How does a protein grip the side of a β-sheet, where small polar side chains sit among a few charges and an exposed aromatic ring? Polar groups must give up water to join an interface, so they need suitable partners, while nonpolar surfaces need a close fit. That is the problem posed by this site on an Ig-like domain-containing protein from an unclassified Rhodococcus.

The target sequence is MPTTTTTAPTTTPPPVTTTSEAPPPPPVEPPPPVAEPQTTYAAIGGAYYFTSPDGLFQCGIVPLSSRTEAGCQGTTTPVPPRPDDCMINWGNGIRVTNDGPAAFMCSGGVVYTSGGESMDPPLAVGATIAEGGYTCTSAENGISCANDATGHGFRIAPDSNEIY

The binder is a nanobody, and it starts as EVQLVESGGGLVQAGGSLGLSCSASGLTVSTNVNGWYRQAPGKQREFVARIFTDGFTVYADTVKGRFTISRDNAKNTVYLQMNSLKPEDTAVYYCSSISSLGESYWGQGTLVTVSS

Folding the sequences together gives this model.
Amino acid sequence: MPTTTTTAPTTTPPPVTTTSEAPPPPPVEPPPPVAEPQTTYAAIGGAYYFTSPDGLFQCGIVPLSSRTEAGCQGTTTPVPPRPDDCMINWGNGIRVTNDGPAAFMCSGGVVYTSGGESMDPPLAVGATIAEGGYTCTSAENGISCANDATGHGFRIAPDSNEIY
Amino acid sequence: EVQLVESGGGLVQAGGSLGLSCSASGLTVSTNVNGWYRQAPGKQREFVARIFTDGFTVYADTVKGRFTISRDNAKNTVYLQMNSLKPEDTAVYYCSSISSLGESYWGQGTLVTVSS
Repeated sequence: MPTTTTTAPTTTPPPVTTTSEAPPPPPVEPPPPVAEPQTTYAAIGGAYYFTSPDGLFQCGIVPLSSRTEAGCQGTTTPVPPRPDDCMINWGNGIRVTNDGPAAFMCSGGVVYTSGGESMDPPLAVGATIAEGGYTCTSAENGISCANDATGHGFRIAPDSNEIY
Repeated sequence: EVQLVESGGGLVQAGGSLGLSCSASGLTVSTNVNGWYRQAPGKQREFVARIFTDGFTVYADTVKGRFTISRDNAKNTVYLQMNSLKPEDTAVYYCSSISSLGESYWGQGTLVTVSS
């Protein structure tokens, strides 16, 4: 005879489908309250993905078949005039490749993402990622990435950018 | 003609300090993005430090807190102060300067050897 219906001695919420115990409060892992210190960044498909601390830029160091590149996507101003050969979205990010200066992107969507359920880990202010011959840094003046062999790169922030 | 000339390299014991200089001619350091890189034997060149045109600086994690990049616009010179040196800092150090037009210049390098 079940003597305890729902008023059991204070303890338990009503039994759920299987057990009679209140669901345990499982989760505890609060996200870090500030940007993480630099830790190892694991490659995903050979690429390294990260976000700016404010979440406004999605970035990556990505090996492709003929080159490796580094880039960040997000809204930035100013944007140079749209080139005639860009038929899709213009100026929604900047990338640097194996050759030459960095350049604004012509892209139809976000390409610097691992595609997972969670945002890629933020690169804490003051931290760097150095992989594949590229170094990206996070600072108060934005995210910057450069090709370590040529020194070419970019800095990107919501209200400013710099190509070098 | 553009030249970047590094100086100040040498032999130093672990825990010591060394200051590098990069004197520029034919370009203006204050209008360029300037940096230091290093290459140890058998390794790829790695980023050390950068100073942007507005004077903001960034560092590789391996040197943060120990190295300081700076520039003297009147002398057209970029510096790298290296403190608390470790044997792992042994490398040829190169300065770089990159204009807003994408012109990339490099020095010939200066050797830093840190003995234990």

Residues are numbered sequentially along each chain, not by an antibody scheme. All structures and binding effects here are computed, and only experiments could confirm them.

In the starting model, the nanobody's Val33, Arg50, Phe52 and Ile98 gather around the target's last residue, Tyr164. Its framework also reaches the target, near Thr128, Thr135 and Asp148. Each mutant is built from and compared with the template, meaning the best design so far.

What does a larger ring do in CDR2, with F52W? Predicted binding is reduced. The nanobody's Phe52 lies against the target's Arg155 and Tyr164, a natural setting for a flat aromatic group. With tryptophan, the model finds no reliable binding arrangement. The double ring may be too bulky for this spot, though there are no dependable new contacts to show it.

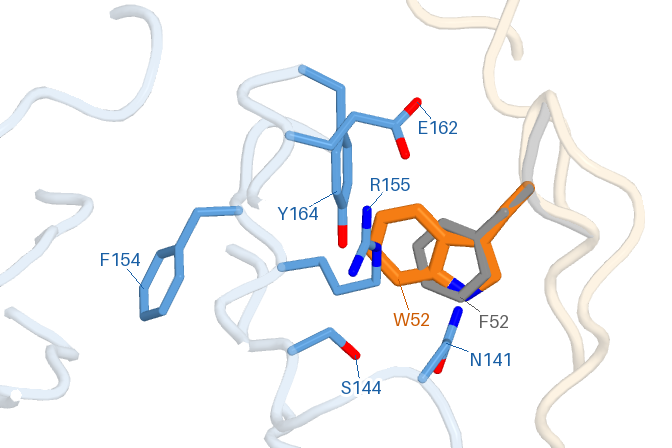
F52W overlaid on the template near target Arg155, Glu162 and Tyr164, with the old side chain gray, the new one orange and target residues blue. The close-ups each come from a single predicted structure, whose polar contacts are dashed; a bond that most other predictions lack is treated as absent in the text.

And a smaller side chain there, F52V? This swap is also predicted to impair binding, and the nanobody's placement becomes uncertain. Valine is hydrophobic, but it is short and branched, and probably cannot cover the target's Arg155 and Tyr164 as the phenyl ring does.

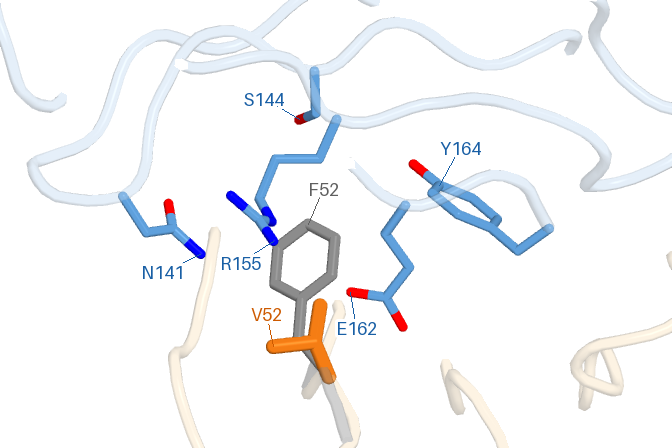
F52V overlaid on the template beside target Arg155 and Tyr164.

How do two conservative swaps, V33T and T53S, fare together? The calculation disfavors them. In the template, Val33 of CDR1 touches the target's Tyr164, and Thr53 of CDR2 hydrogen-bonds to its Glu162. The mutant has no convincing docked structure. Threonine brings a hydroxyl to a nonpolar contact, while serine lacks a methyl that may help orient the hydrogen bond. Either could be responsible.

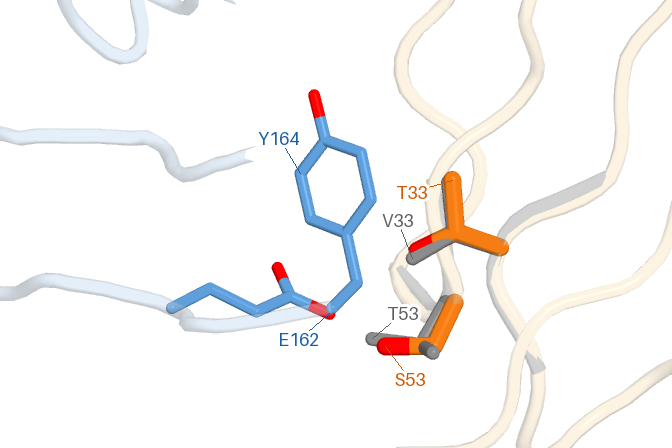
V33T and T53S overlaid on the template with target Glu162 and Tyr164.

What happens when CDR3 receives a positive charge through S104K? The mutant is less likely to bind, by the model. Ser104 hydrogen-bonds to the backbone of the target's Thr150, whereas the lysine version cannot be positioned with any certainty. A long, charged side chain may be hard to accommodate so near the target's loop.

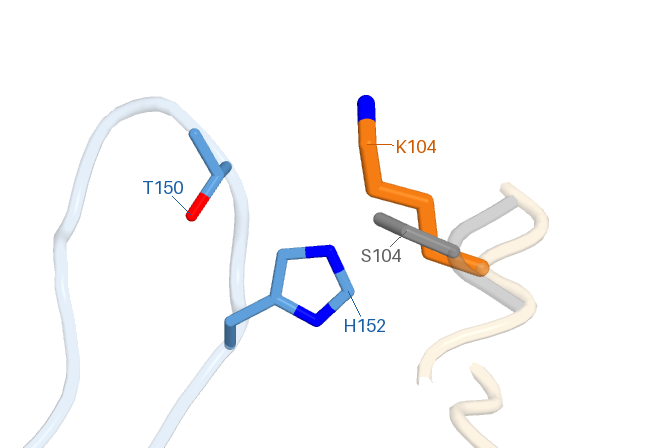
S104K beside target Thr150 and His152.

What about simply removing that hydroxyl, with S104A? Predicted binding is improved. The hydrogen bond to the target's Thr150 disappears, and alanine only grazes Thr150 and His152, so the contacts do not explain the gain. Perhaps the bond never repaid the cost of taking serine out of water. Given the lysine result, small size may matter more here than hydrogen bonding. Ala104 joins the template.

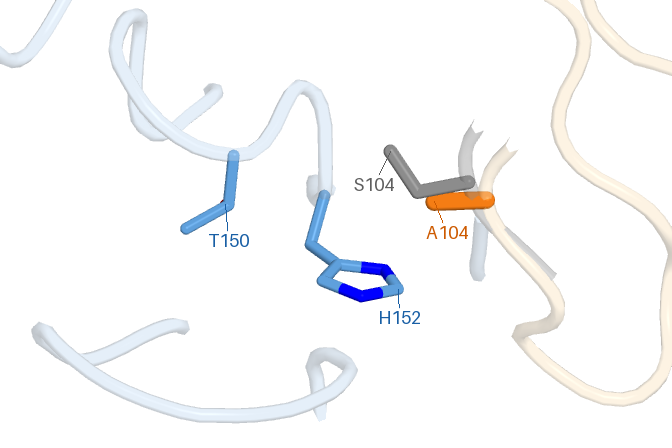
S104A beside target Thr150 and His152.

What comes of pairing Y59V in CDR2 with G102R in CDR3? The pair is predicted to improve binding greatly. Gly102 only skims the target's Pro101 and His152, but arginine rests against Pro101 and Ile163, where its long aliphatic stem can cover nonpolar surface. Position 59 makes marginal contact with the target's Thr128 both before and after. The nanobody also shifts, and its Phe52 loses a contact with Glu162.

The added reach at 102 is a plausible explanation, although neither swap is tested alone. Both are carried forward.

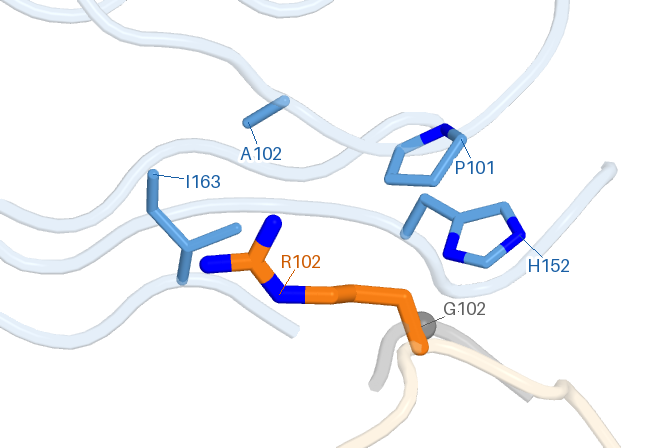
G102R with target Pro101, His152 and Ile163.

How does this template respond to F52S? The swap is predicted to be strongly deleterious. Phe52 still sits against the target's Arg155 and Tyr164, and replacing it with serine leaves no trustworthy model of the complex. A small hydroxyl-bearing side chain presumably offers little substitute for the broad face of a ring.

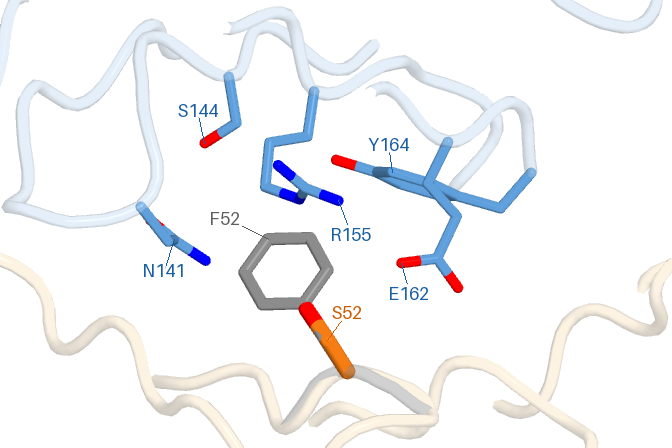
F52S overlaid on the template near target Arg155 and Tyr164.

What if two neighbors of the target's Tyr164 are trimmed, with R50S and I98V? The calculation favors this mutant. Arg50 in CDR2 touches that tyrosine, while Ser50 has no consistent partner. In CDR3, Val98 keeps the Tyr164 contact but gives up isoleucine's contacts with Gly151 and His152.

The nanobody shifts again. Its Tyr37 now meets the target's Gly151, Phe52 returns to Glu162, and the backbone of Thr53 gains a hydrogen bond to that glutamate. In exchange, Phe56 leaves the target's Asn141, and Lys64 loses its hydrogen bond to the backbone of Gly126. Less bulk may let the surfaces settle together better, though the credit cannot be divided. Both swaps enter the template.

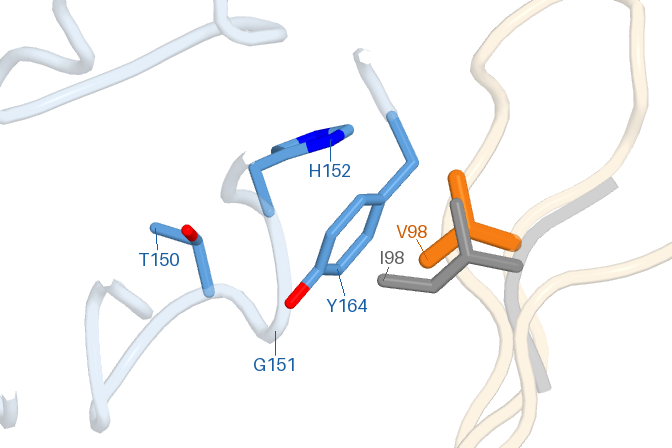
I98V with target Gly151, His152 and Tyr164.

Where does the combination of T53W and R102K lead? Predicted binding is sharply reduced, with no well-defined complex. Thr53 hydrogen-bonds to the target's Glu162 through both backbone and side chain, and tryptophan replaces its hydroxyl with a bulky ring. Arg102 by now touches Pro101, Ile163 and Tyr164, and lysine keeps its charge but not its flat guanidinium group. The change at 53 is chemically more drastic, but either could contribute.

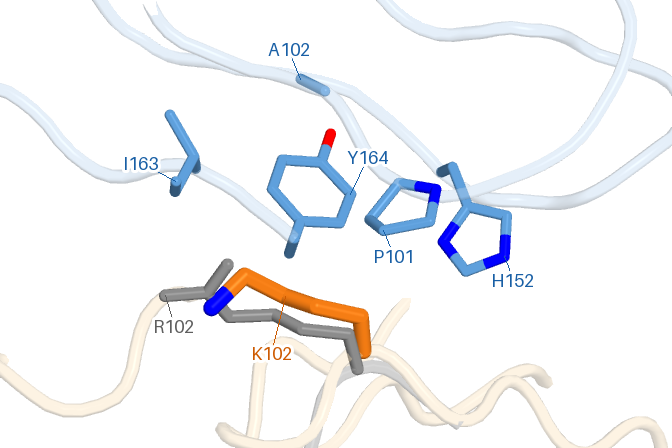
R102K overlaid on the template with target Pro101, Ile163 and Tyr164.

What is the effect of V33L together with V59T? By the model, this mutant is much less likely to bind, and where it would sit is unclear. Val33 nestles against the target's Glu162 and Tyr164, while Val59 only brushes Thr128 and Thr137. Crowding by the longer leucine is a reasonable suspect, although threonine at 59 might also affect the nanobody's own structure.

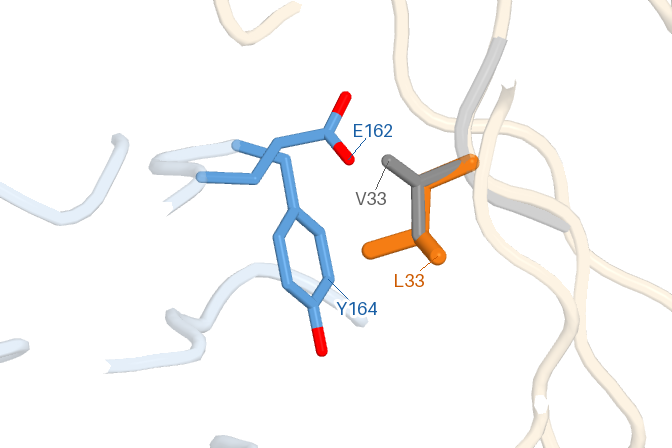
V33L overlaid on the template beside target Glu162 and Tyr164.

Suppose the ring moves to another position, through V33F and F52N? The calculation strongly disfavors the exchange and gives no credible docking. The nanobody's Val33 and Phe52 both touch the target's Glu162 and Tyr164, and Phe52 also reaches Arg155. A ring at 33 may crowd this cluster, while the small, polar asparagine probably cannot fill the space left at 52.

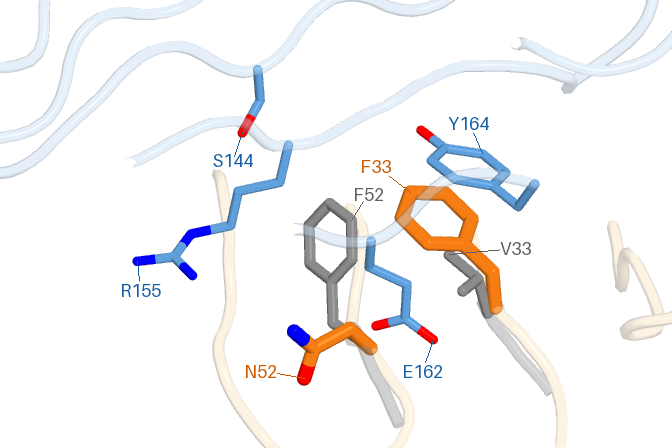
V33F and F52N overlaid on the template with target Arg155, Glu162 and Tyr164.

How does leucine compare with phenylalanine, in F52L? This swap is predicted to impair binding severely. Leucine is a sizable hydrophobic residue, yet the model can no longer place the ring-free variant against the target's Arg155, Glu162 and Tyr164 with confidence. Alongside tryptophan, valine and serine, it suggests that position 52 needs both the flatness and the particular size of a phenyl ring.

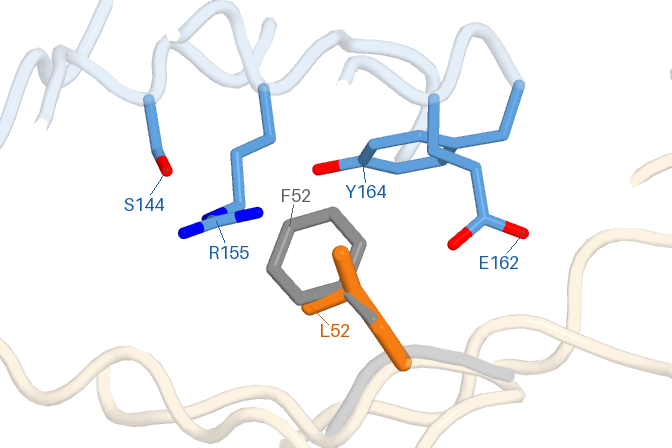
F52L overlaid on the template with target Arg155, Glu162 and Tyr164.

What does trading charge for an aromatic ring do, with R102F? Predicted binding is essentially unchanged. Phenylalanine touches the same target residues as arginine: Pro101, Ile163 and Tyr164. This suggests that covering the patch matters more than carrying a positive charge. It also makes the tryptophan look more suspect in the earlier T53W and R102K pair, without clearing lysine. The template keeps Arg102.

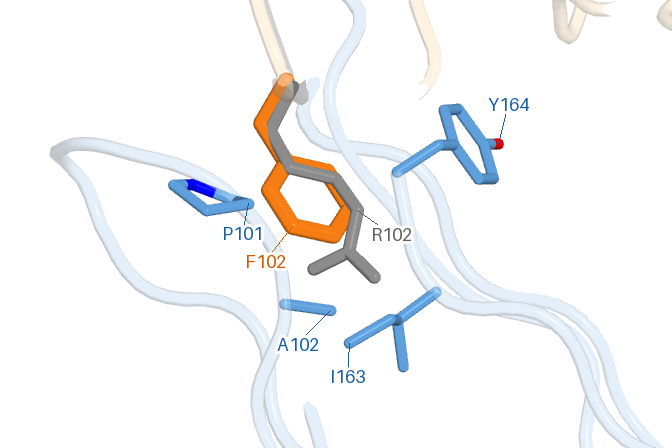
R102F with target Pro101, Ile163 and Tyr164.

How do the hydrophobic swaps F56I and V98L work out? Together they are predicted to be highly deleterious, and the docked arrangement becomes unreliable. Phe56 of CDR2 lies against the target's Arg155, where an aromatic face can suit a guanidinium group in a way isoleucine cannot. Val98 touches Tyr164, and leucine branches farther out than either valine or the original isoleucine. The lost ring, the altered shape or both may be at fault.

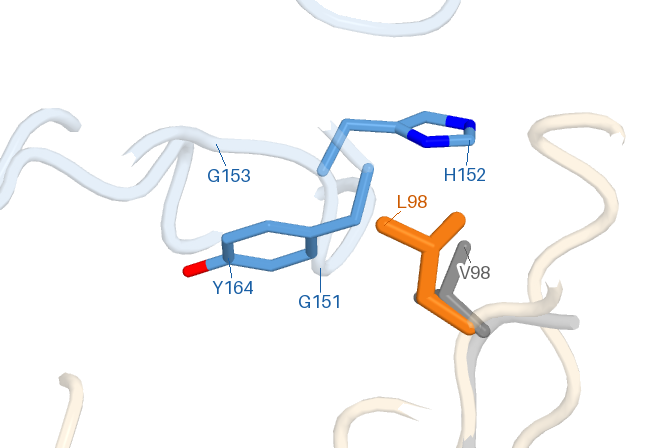
V98L overlaid on the template near target Gly151, His152 and Tyr164.

What about F56L combined with A104D? Predicted binding falls steeply, and no dependable structure of the complex emerges. Again the nanobody loses the ring that meets the target's Arg155. Meanwhile, aspartate puts a charge where alanine lightly touches Thr150 and His152. Both mutants lacking Phe56 fare badly, as do both with a charge at 104, but this pair cannot separate the two explanations.

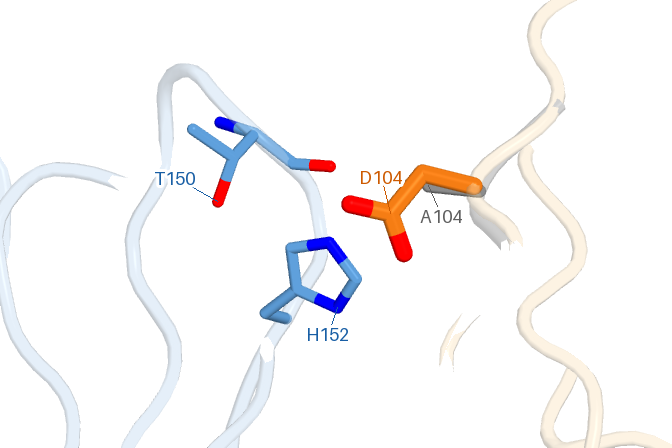
A104D overlaid on the template beside target Thr150 and His152.

What does a hydroxyl do at position 58, with V58T? It is predicted to be neutral. Val58 in CDR2 rests on the target's Thr137 and Ser144, while the similarly shaped threonine retains only a faint contact with Ser144. Those contacts apparently contribute little, or the polar surroundings make up for their loss. Val58 stays.

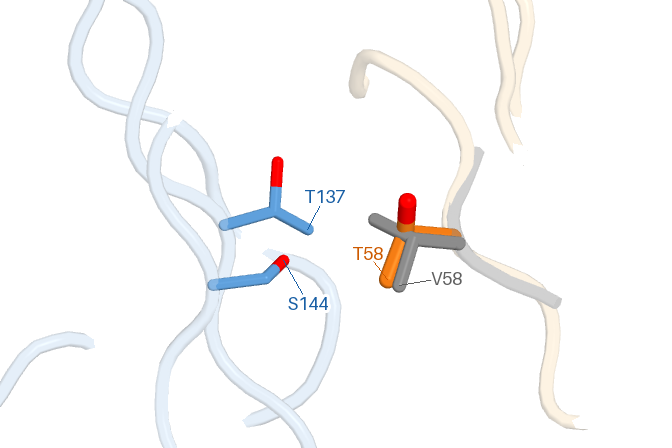
V58T with target Thr137 and Ser144.

The best design overall carries R50S, Y59V, I98V, G102R and S104A. Its predicted binding is much improved over the start, and its interface is modelled with confidence.

Its sequence is EVQLVESGGGLVQAGGSLGLSCSASGLTVSTNVNGWYRQAPGKQREFVASIFTDGFTVVADTVKGRFTISRDNAKNTVYLQMNSLKPEDTAVYYCSSVSSLREAYWGQGTLVTVSS

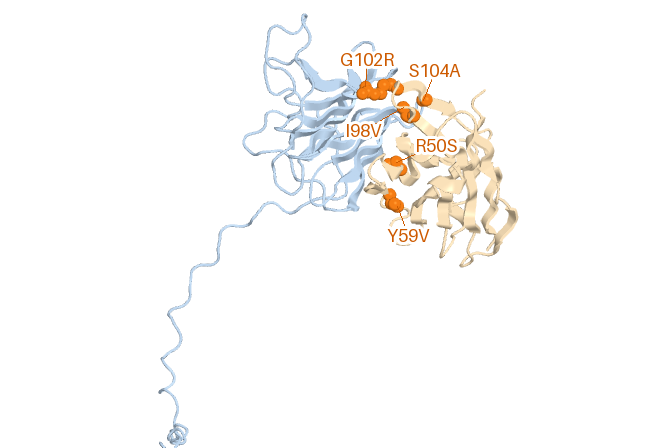
The final complex, with the target pale blue, the nanobody pale orange and the side chains that differ from the start as orange spheres.

The predictions favor a binder that fits closely around the target's Arg155, Glu162 and Tyr164. The clearest preference is for phenylalanine at nanobody position 52. Evidence from paired swaps also supports compact valines at 33 and 98, threonine at 53 to hydrogen-bond with Glu162, an aromatic ring at 56 against Arg155, and a small residue at 50. At 102, either arginine or phenylalanine covers the target's Pro101, Ile163 and Tyr164. Alanine is preferred at 104, and 58 accepts valine or threonine.

The framework completes the modelled interface, with Tyr37 and Trp106 near the target's Asp148 to Gly151, Phe47 on Thr135, and Asp61 and Lys64 along Gly126 to Thr128. These positions go untested, as does the nanobody's Asp54, which sits close to the like-charged Glu162. The calculations argue against replacing Phe52 and, more tentatively, against adding bulk at 33 or 53, removing the ring at 56, or putting a charge at 104.